A phenylalanine, flanked along its helix by glutamates, an arginine and a leucine, was the most distinctive residue of this site on a CRISPR-associated protein from Thermonema. The binder was a 123-residue nanobody (VHH), numbered here sequentially along its chain. All structures and binding outcomes were computed, and none was measured.

Target sequence: MLISFSELPLVQWSADQKEYAIRQYGKIEEVSFPKVPIEADVSYVEDLAERCFLRIMALIEDLGKGKEEVTILVRGEPSLSFAVVHLLQKEGFVCVVDASEKRKRLREDGTVEVVYDFYRFREYPRLS

Starting nanobody: QVQLVETGGGLVQAGGSLRLSCVASGGNFEMRIGGWFRQAPGKERDFVAGITLGSGSTYYQDSVKGRFTISRDNAKNTVYLQMNSLKPEDTAVYYCKALFRSLVNRSLLSFVWGRGTLVTVSS

Here is the predicted structure of the unmutated complex.
Amino acid sequence: MLISFSELPLVQWSADQKEYAIRQYGKIEEVSFPKVPIEADVSYVEDLAERCFLRIMALIEDLGKGKEEVTILVRGEPSLSFAVVHLLQKEGFVCVVDASEKRKRLREDGTVEVVYDFYRFREYPRLS
Amino acid sequence: QVQLVETGGGLVQAGGSLRLSCVASGGNFEMRIGGWFRQAPGKERDFVAGITLGSGSTYYQDSVKGRFTISRDNAKNTVYLQMNSLKPEDTAVYYCKALFRSLVNRSLLSFVWGRGTLVTVSS
């Protein structure tokens, strides 16, 4: 099972990314990635990371899953992402990020859209 | 070295109530997250409830929502679990688990388990 803790909602994922995730992990669940206020200090981010970690833990337990059955995708504001990955890895969970290539595409009306080409999920390094 | 001690376990009849306490002691650490887990005989250890000591945000396993209340006392480094409307299926050893931040090296975080307290709910 993949738990998405991402600023990019599942409905905005490419078909390729969704298909890959379902094939690799079987099922996808979501936990909302909160907004980090621009004026937030480190203490604010630390507290927010702890709250997010508890939300993820509660979801895993409600689904009756063990650690080996769960992978957590973390993608969003860098300071919160780092803190949440640290807590999850301390608890023995595998964390990944999507490796995607950002590119711009010209629409027929002359406007530019941003597209993300998904390549893989990449594990976060385990640091001591 | 920080330690966690659970108290308040015991025997209670179905429909009854218990209050568990988890007291942190020792070391130059502050508690950041408190949580309760339980293990029934022959089962894996399951999450019950958690609280952040900063904001007081709470999270519960669905089977205990509305019956159990987690709370904190930051001045006493203590986390509580008020268990109401107890059922025989709540019978387990209840473990406190907490995240501590070092007061000396604030980048140092560690999880600590308590030793557990037995809760038995008779029908």
């Amino acid at each position: 099972m993949l738990i998405s803790f991402s600023e990019l909602p599942l409905v905005q994922w490419s078909a390729d990314q969704k298909e890959y995730a379902i094939r690799q992990y079987g099922k996808i669940e979501e936990v909302s990635f909160p907004k980090v206020p621009i004026e937030a200090d480190v203490s604010y981010v630390e507290d927010l990371a702890e709250r997010c970690f508890l939300r993820i833990m509660a979801l895993i337990e409600d689904l009756g899953k063990g650690k080996e059955e769960v992978t957590i995708l973390v993608r969003g504001e860098p300071s919160l992402s780092f803190a949440v990955v640290h807590l999850l890895q301390k608890e023995g969970f595998v964390c990944v990020v999507d490796a995607s290539e950002k590119r711009k595409r010209l629409r027929e009306d002359g406007t530019v859209e941003v597209v993300y080409d998904f390549y893989r999920f990449r594990e976060y390094p385990r640091l001591s | 070295q920080v330690q966690l001690v659970e108290t308040g376990g015991g025997l209670v009849q179905a429909g009854g109530s218990l209050r568990l306490s988890c007291v942190a002691s020792g070391g130059n650490f502050e508690m950041r997250i408190g949580g309760w887990f339980r293990q029934a005989p022959g089962k894996e250890r399951d999450f019950v409830a958690g609280i952040t000591l900063g904001s007081g945000s709470t999270y519960y396993q669905d089977s205990v929502k509305g019956r159990f209340t987690i709370s904190r006392d930051n001045a006493k480094n203590t986390v509580y679990l008020q268990m109401n409307s107890l059922k025989p299926e709540d019978t387990a050893v209840y473990y406190c688990k907490a995240l501590f931040r070092s007061l000396v090296n604030r980048s140092l975080l560690s999880f600590v388990w308590g030793r557990g307290t037995l809760v038995t709910v008779s029908s």

That phenylalanine, the target's F53, formed a hydrophobic patch with L54 and L87 on a helical surface rich in acids, including E46, D47, E50 and E91. In the starting model, the nanobody met these acids with R32, K97, R101 and R106, and the patch with I33, L99 and F111. Its CDR2 loop lay along the target's D47, R51 and L54.

## Round 1: F111->Y

With F111->Y in CDR3, the nanobody was predicted to bind worse. F111 had packed against the target's F53, whereas the tyrosine variant could not be placed reliably. Tyrosine adds only a hydroxyl, so the likely difficulty was fitting a polar group into a hydrophobic contact. The starting design remained the running best.

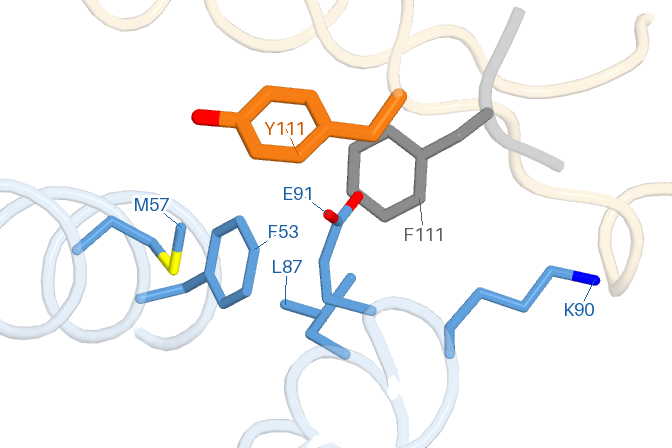
F111->Y near the target's F53, M57, L87, K90 and E91, with the old side chain gray, the new one orange and target residues blue. These views use one predicted model apiece and draw its polar contacts as dashes; the discussion ignores those that don't recur across predictions.

## Round 2: S55->Y

Computed binding went up with S55->Y in CDR2. The serine had made a backbone hydrogen bond to the target's D47, while the tyrosine packed against both D47 and R51. Charged side chains have hydrocarbon stems, and a ring probably covered these better than a small serine could. This variant became the running best.

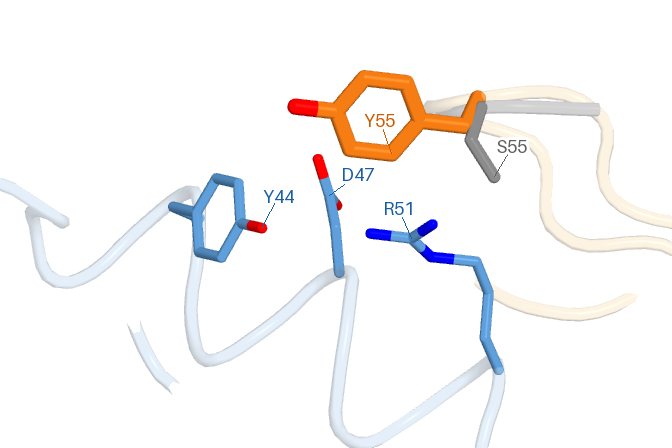
S55->Y beside the target's Y44, D47 and R51.

## Round 3: R32->I

R32->I in CDR1 was predicted to be severely damaging. In the running best, R32 formed salt bridges with the target's D47 and E50 and also lay against E50. Isoleucine has neither the charge nor the reach to do this, which plausibly explained why no dependable complex emerged. R32 stayed.

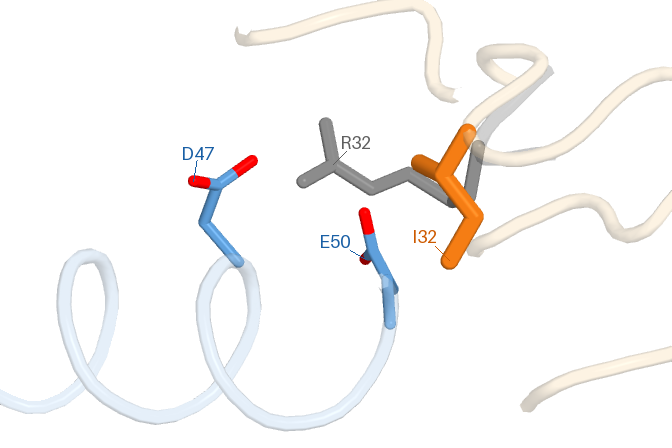
R32->I with the target's D47 and E50.

## Round 4: G50->Y

G50->Y in CDR2 was predicted to destabilize the complex and was dropped. The glycine had only grazed the target's L54, and the tyrosine packed against it. However, the nanobody's F47 lost its packing on A58, and its T52 came away from the target's E50 and R51. The ring seemed to gain one contact by pushing its neighbors out of theirs.

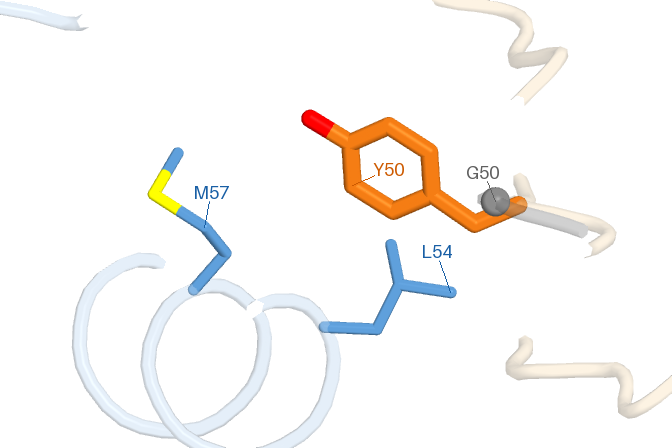
G50->Y next to the target's L54 and M57.

## Round 5: I33->F

Computed binding fell sharply with I33->F in CDR1. I33 had nestled against the target's E50 and F53, but the variant had no clear binding position. Although phenylalanine is also hydrophobic, its broad, flat ring may not have fitted a space suited to a compact, branched side chain. The substitution was discarded.

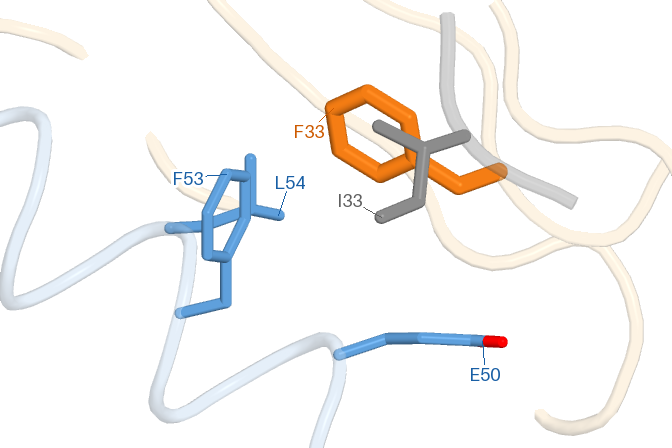
I33->F facing the target's E50, F53 and L54.

## Round 6: G50->P

The G50->P variant was predicted to bind far worse. Where glycine had lightly brushed the target's L54, proline left the whole placement uncertain. Proline restricts the backbone and removes its amide hydrogen. Together with the tyrosine result, this suggested that the position relied on glycine's small size or backbone freedom, and G50 was kept.

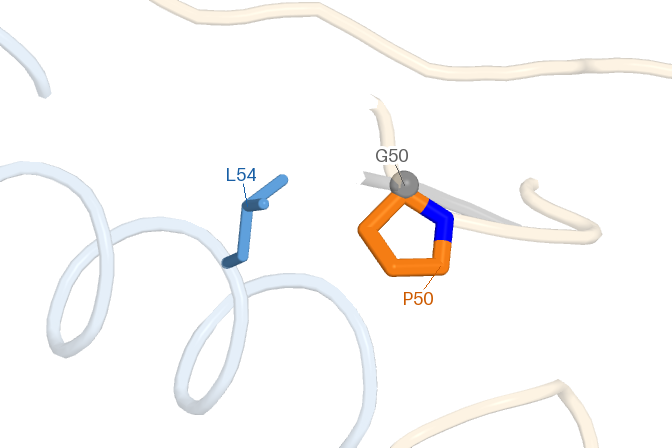
G50->P, overlaid on the earlier design's pose, near the target's L54.

## Round 7: R101->H

R101->H in CDR3 was predicted to destabilize the complex greatly. R101 had formed a salt bridge with the target's E46, and no trustworthy arrangement was found for the variant. Histidine is shorter and mostly neutral at physiological pH, so it probably could not sustain that pairing. The running best was unchanged.

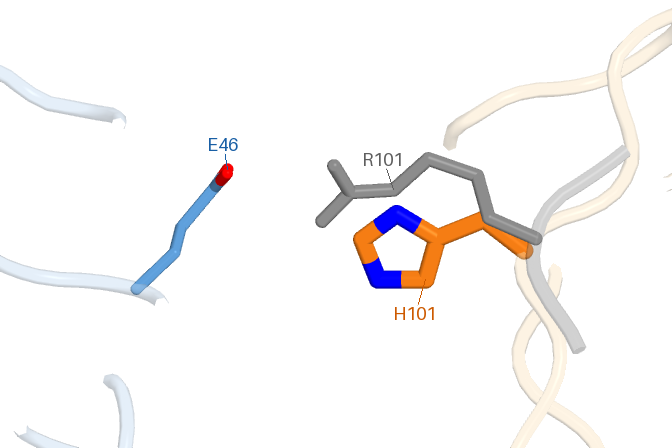
R101->H beside the target's E46.

## Round 8: I33->P

For I33->P, computed binding went down steeply. The isoleucine's packing on the target's E50 and F53 gave way to an ill-defined complex. Proline is nonpolar, but it reaches less far and may also have distorted CDR1. It was not carried forward.

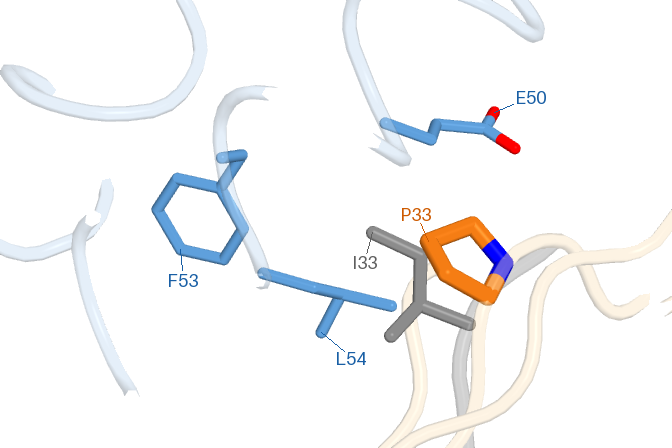
I33->P with the target's E50, F53 and L54.

## Round 9: I33->R

I33->R was predicted to be highly damaging. An arginine might in principle have paired with the target's E50, but I33 also touched F53, and the variant did not settle convincingly on the target. The results for phenylalanine, proline and arginine together pointed to a need for isoleucine's particular shape as well as its hydrophobicity. I33 was retained.

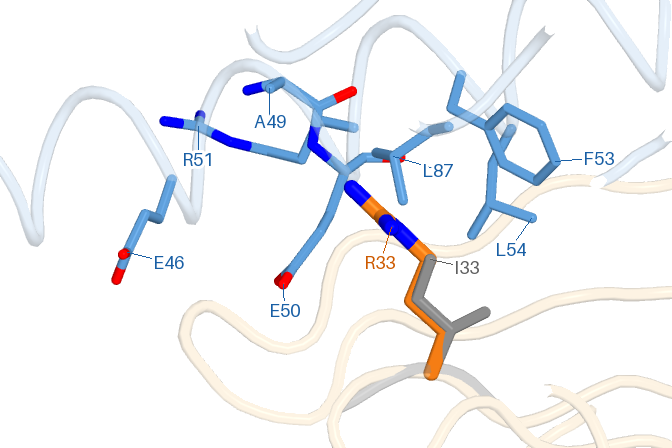
I33->R, overlaid on the earlier design's pose, among the target's E46, A49, E50, R51, F53, L54 and L87.

## Round 10: R32->Y

With R32->Y, the nanobody was predicted to bind much worse. Tyrosine can donate a hydrogen bond but cannot replace salt bridges to the target's D47 and E50, and the modelled placement became unreliable. Both neutral replacements had now fared badly, implying that positive charge mattered here. The arginine remained.

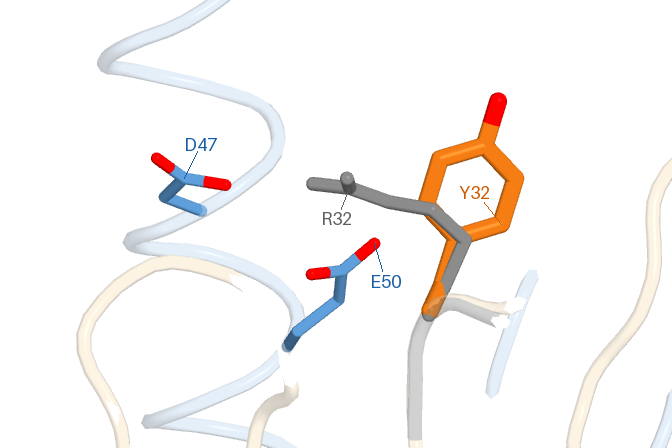
R32->Y, overlaid on the earlier design's pose, near the target's D47 and E50.

## Round 11: S57->D

S57->D in CDR2 was predicted to be advantageous. The serine had simply rested against the target's R51, whereas the aspartate formed a salt bridge with it. Even on a largely acidic surface, an acid can suit a local positive charge. In the framework, F47 lost its packing on A58 and its backbone hydrogen bond to the target's E61, while the nanobody's D46 no longer sat close to that like-charged glutamate. The new bridge and the eased repulsion may both have helped. D57 joined Y55 in the running best.

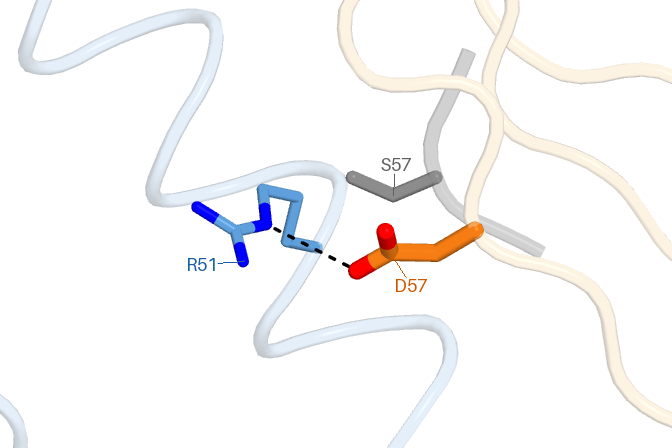
S57->D opposite the target's R51.

## Round 12: I51->K

Computed binding went down with I51->K in CDR2. Both side chains made only glancing contact with the target's L54, so the visible changes lay elsewhere. The nanobody's F37 gained packing on M57, but its D46 moved back against the target's E61. Y59 lost its packing on A58, R101 its packing on E46, and R106 its salt bridge to E46. The lysine may have disturbed the support of CDR2 and shifted the whole binder. I51 was kept.

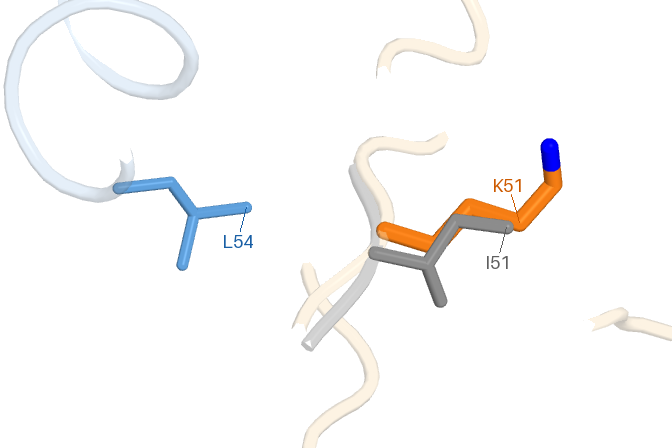
I51->K near the target's L54.

## Round 13: F29->V

F29->V in CDR1 was predicted to stabilize the complex. Neither residue touched the target consistently, so the contacts did not explain the gain, although an effect on loop shape was possible. V29 entered the running best.

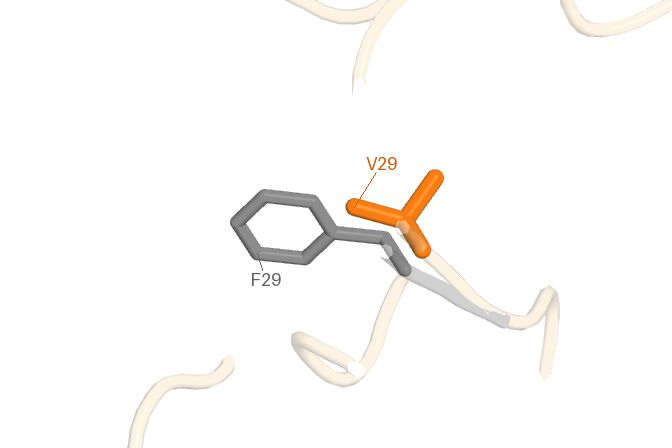
F29->V, with no target residue close enough to be drawn.

## Round 14: T52->R

The T52->R variant was predicted to bind far worse. In the running best, this CDR2 threonine packed against the target's L54, and with arginine no credible complex was obtained. A long, charged side chain was probably too large for the space, and the target's nearby R51 may have repelled it. T52 stayed.

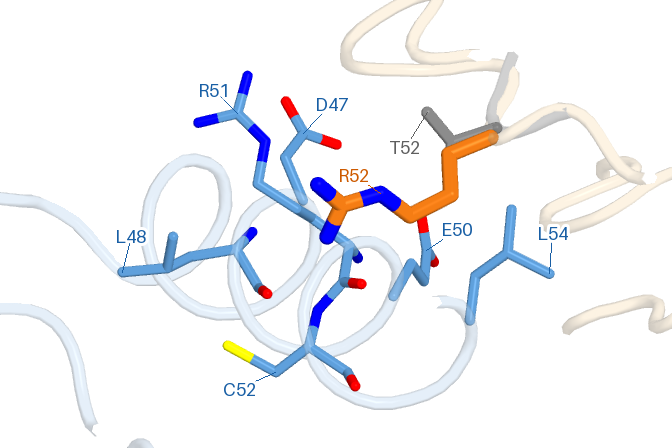
T52->R, overlaid on the earlier design's pose, among the target's D47, L48, E50, R51, C52 and L54.

## Round 15: Y55->F

Y55->F was predicted to improve binding. The tyrosine had packed against the target's D47 and R51, and phenylalanine kept those contacts while adding Y44 and L48. Without the hydroxyl, the ring could apparently settle closer to these hydrophobic neighbors. This substitution was carried forward.

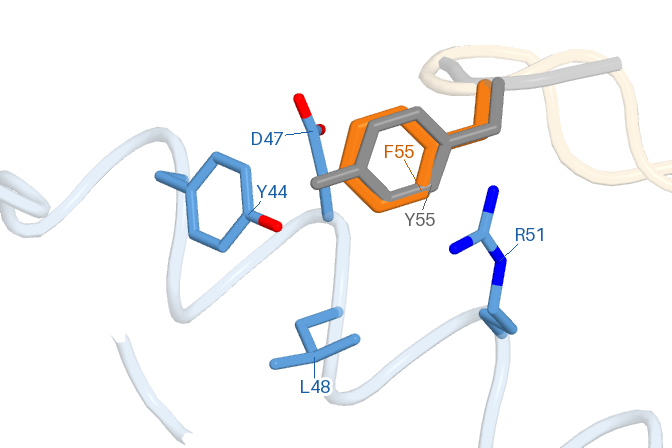
Y55->F against the target's Y44, D47, L48 and R51.

## The resulting design

The best design overall carried F29->V + S55->F + S57->D. It was predicted to bind far better than the starting nanobody, and its interface was modelled with confidence.

Final sequence: QVQLVETGGGLVQAGGSLRLSCVASGGNVEMRIGGWFRQAPGKERDFVAGITLGFGDTYYQDSVKGRFTISRDNAKNTVYLQMNSLKPEDTAVYYCKALFRSLVNRSLLSFVWGRGTLVTVSS

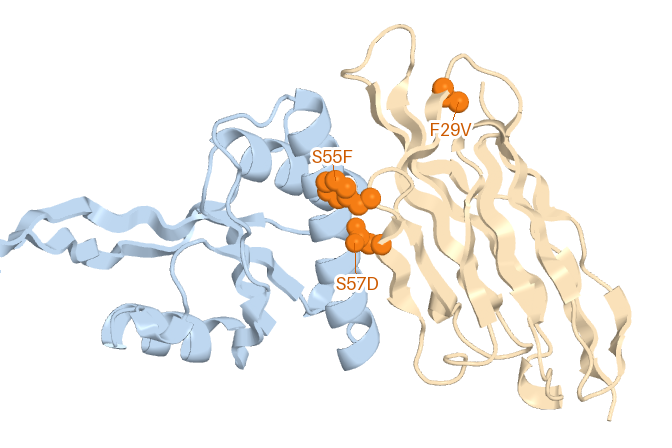
The whole final complex, with the target pale blue, the nanobody pale orange and the side chains that differ from the start as orange spheres.

## What this target wants

The predictions favored charges matched to their local partners: arginine at binder position 32 for the target's D47 and E50, arginine at 101 for E46 and E50, and aspartate at 57 for R51. The nanobody's R106 and K97 also bridged to E46 and E91, though neither was varied.

For packing, the predictions favored isoleucine at 33 and phenylalanine at 111 against the target's F53, and phenylalanine at 55 against Y44, D47, L48 and R51. At both aromatic positions, phenylalanine did better than tyrosine. Valine was preferred to phenylalanine at 29, for reasons that remained unclear.

The predictions argued against neutralizing R32 or R101, reshaping I33, putting bulk or proline in place of G50, and placing long, positive side chains at binder positions 51 or 52. Despite the target's many acids, none of the added positive charges improved computed binding.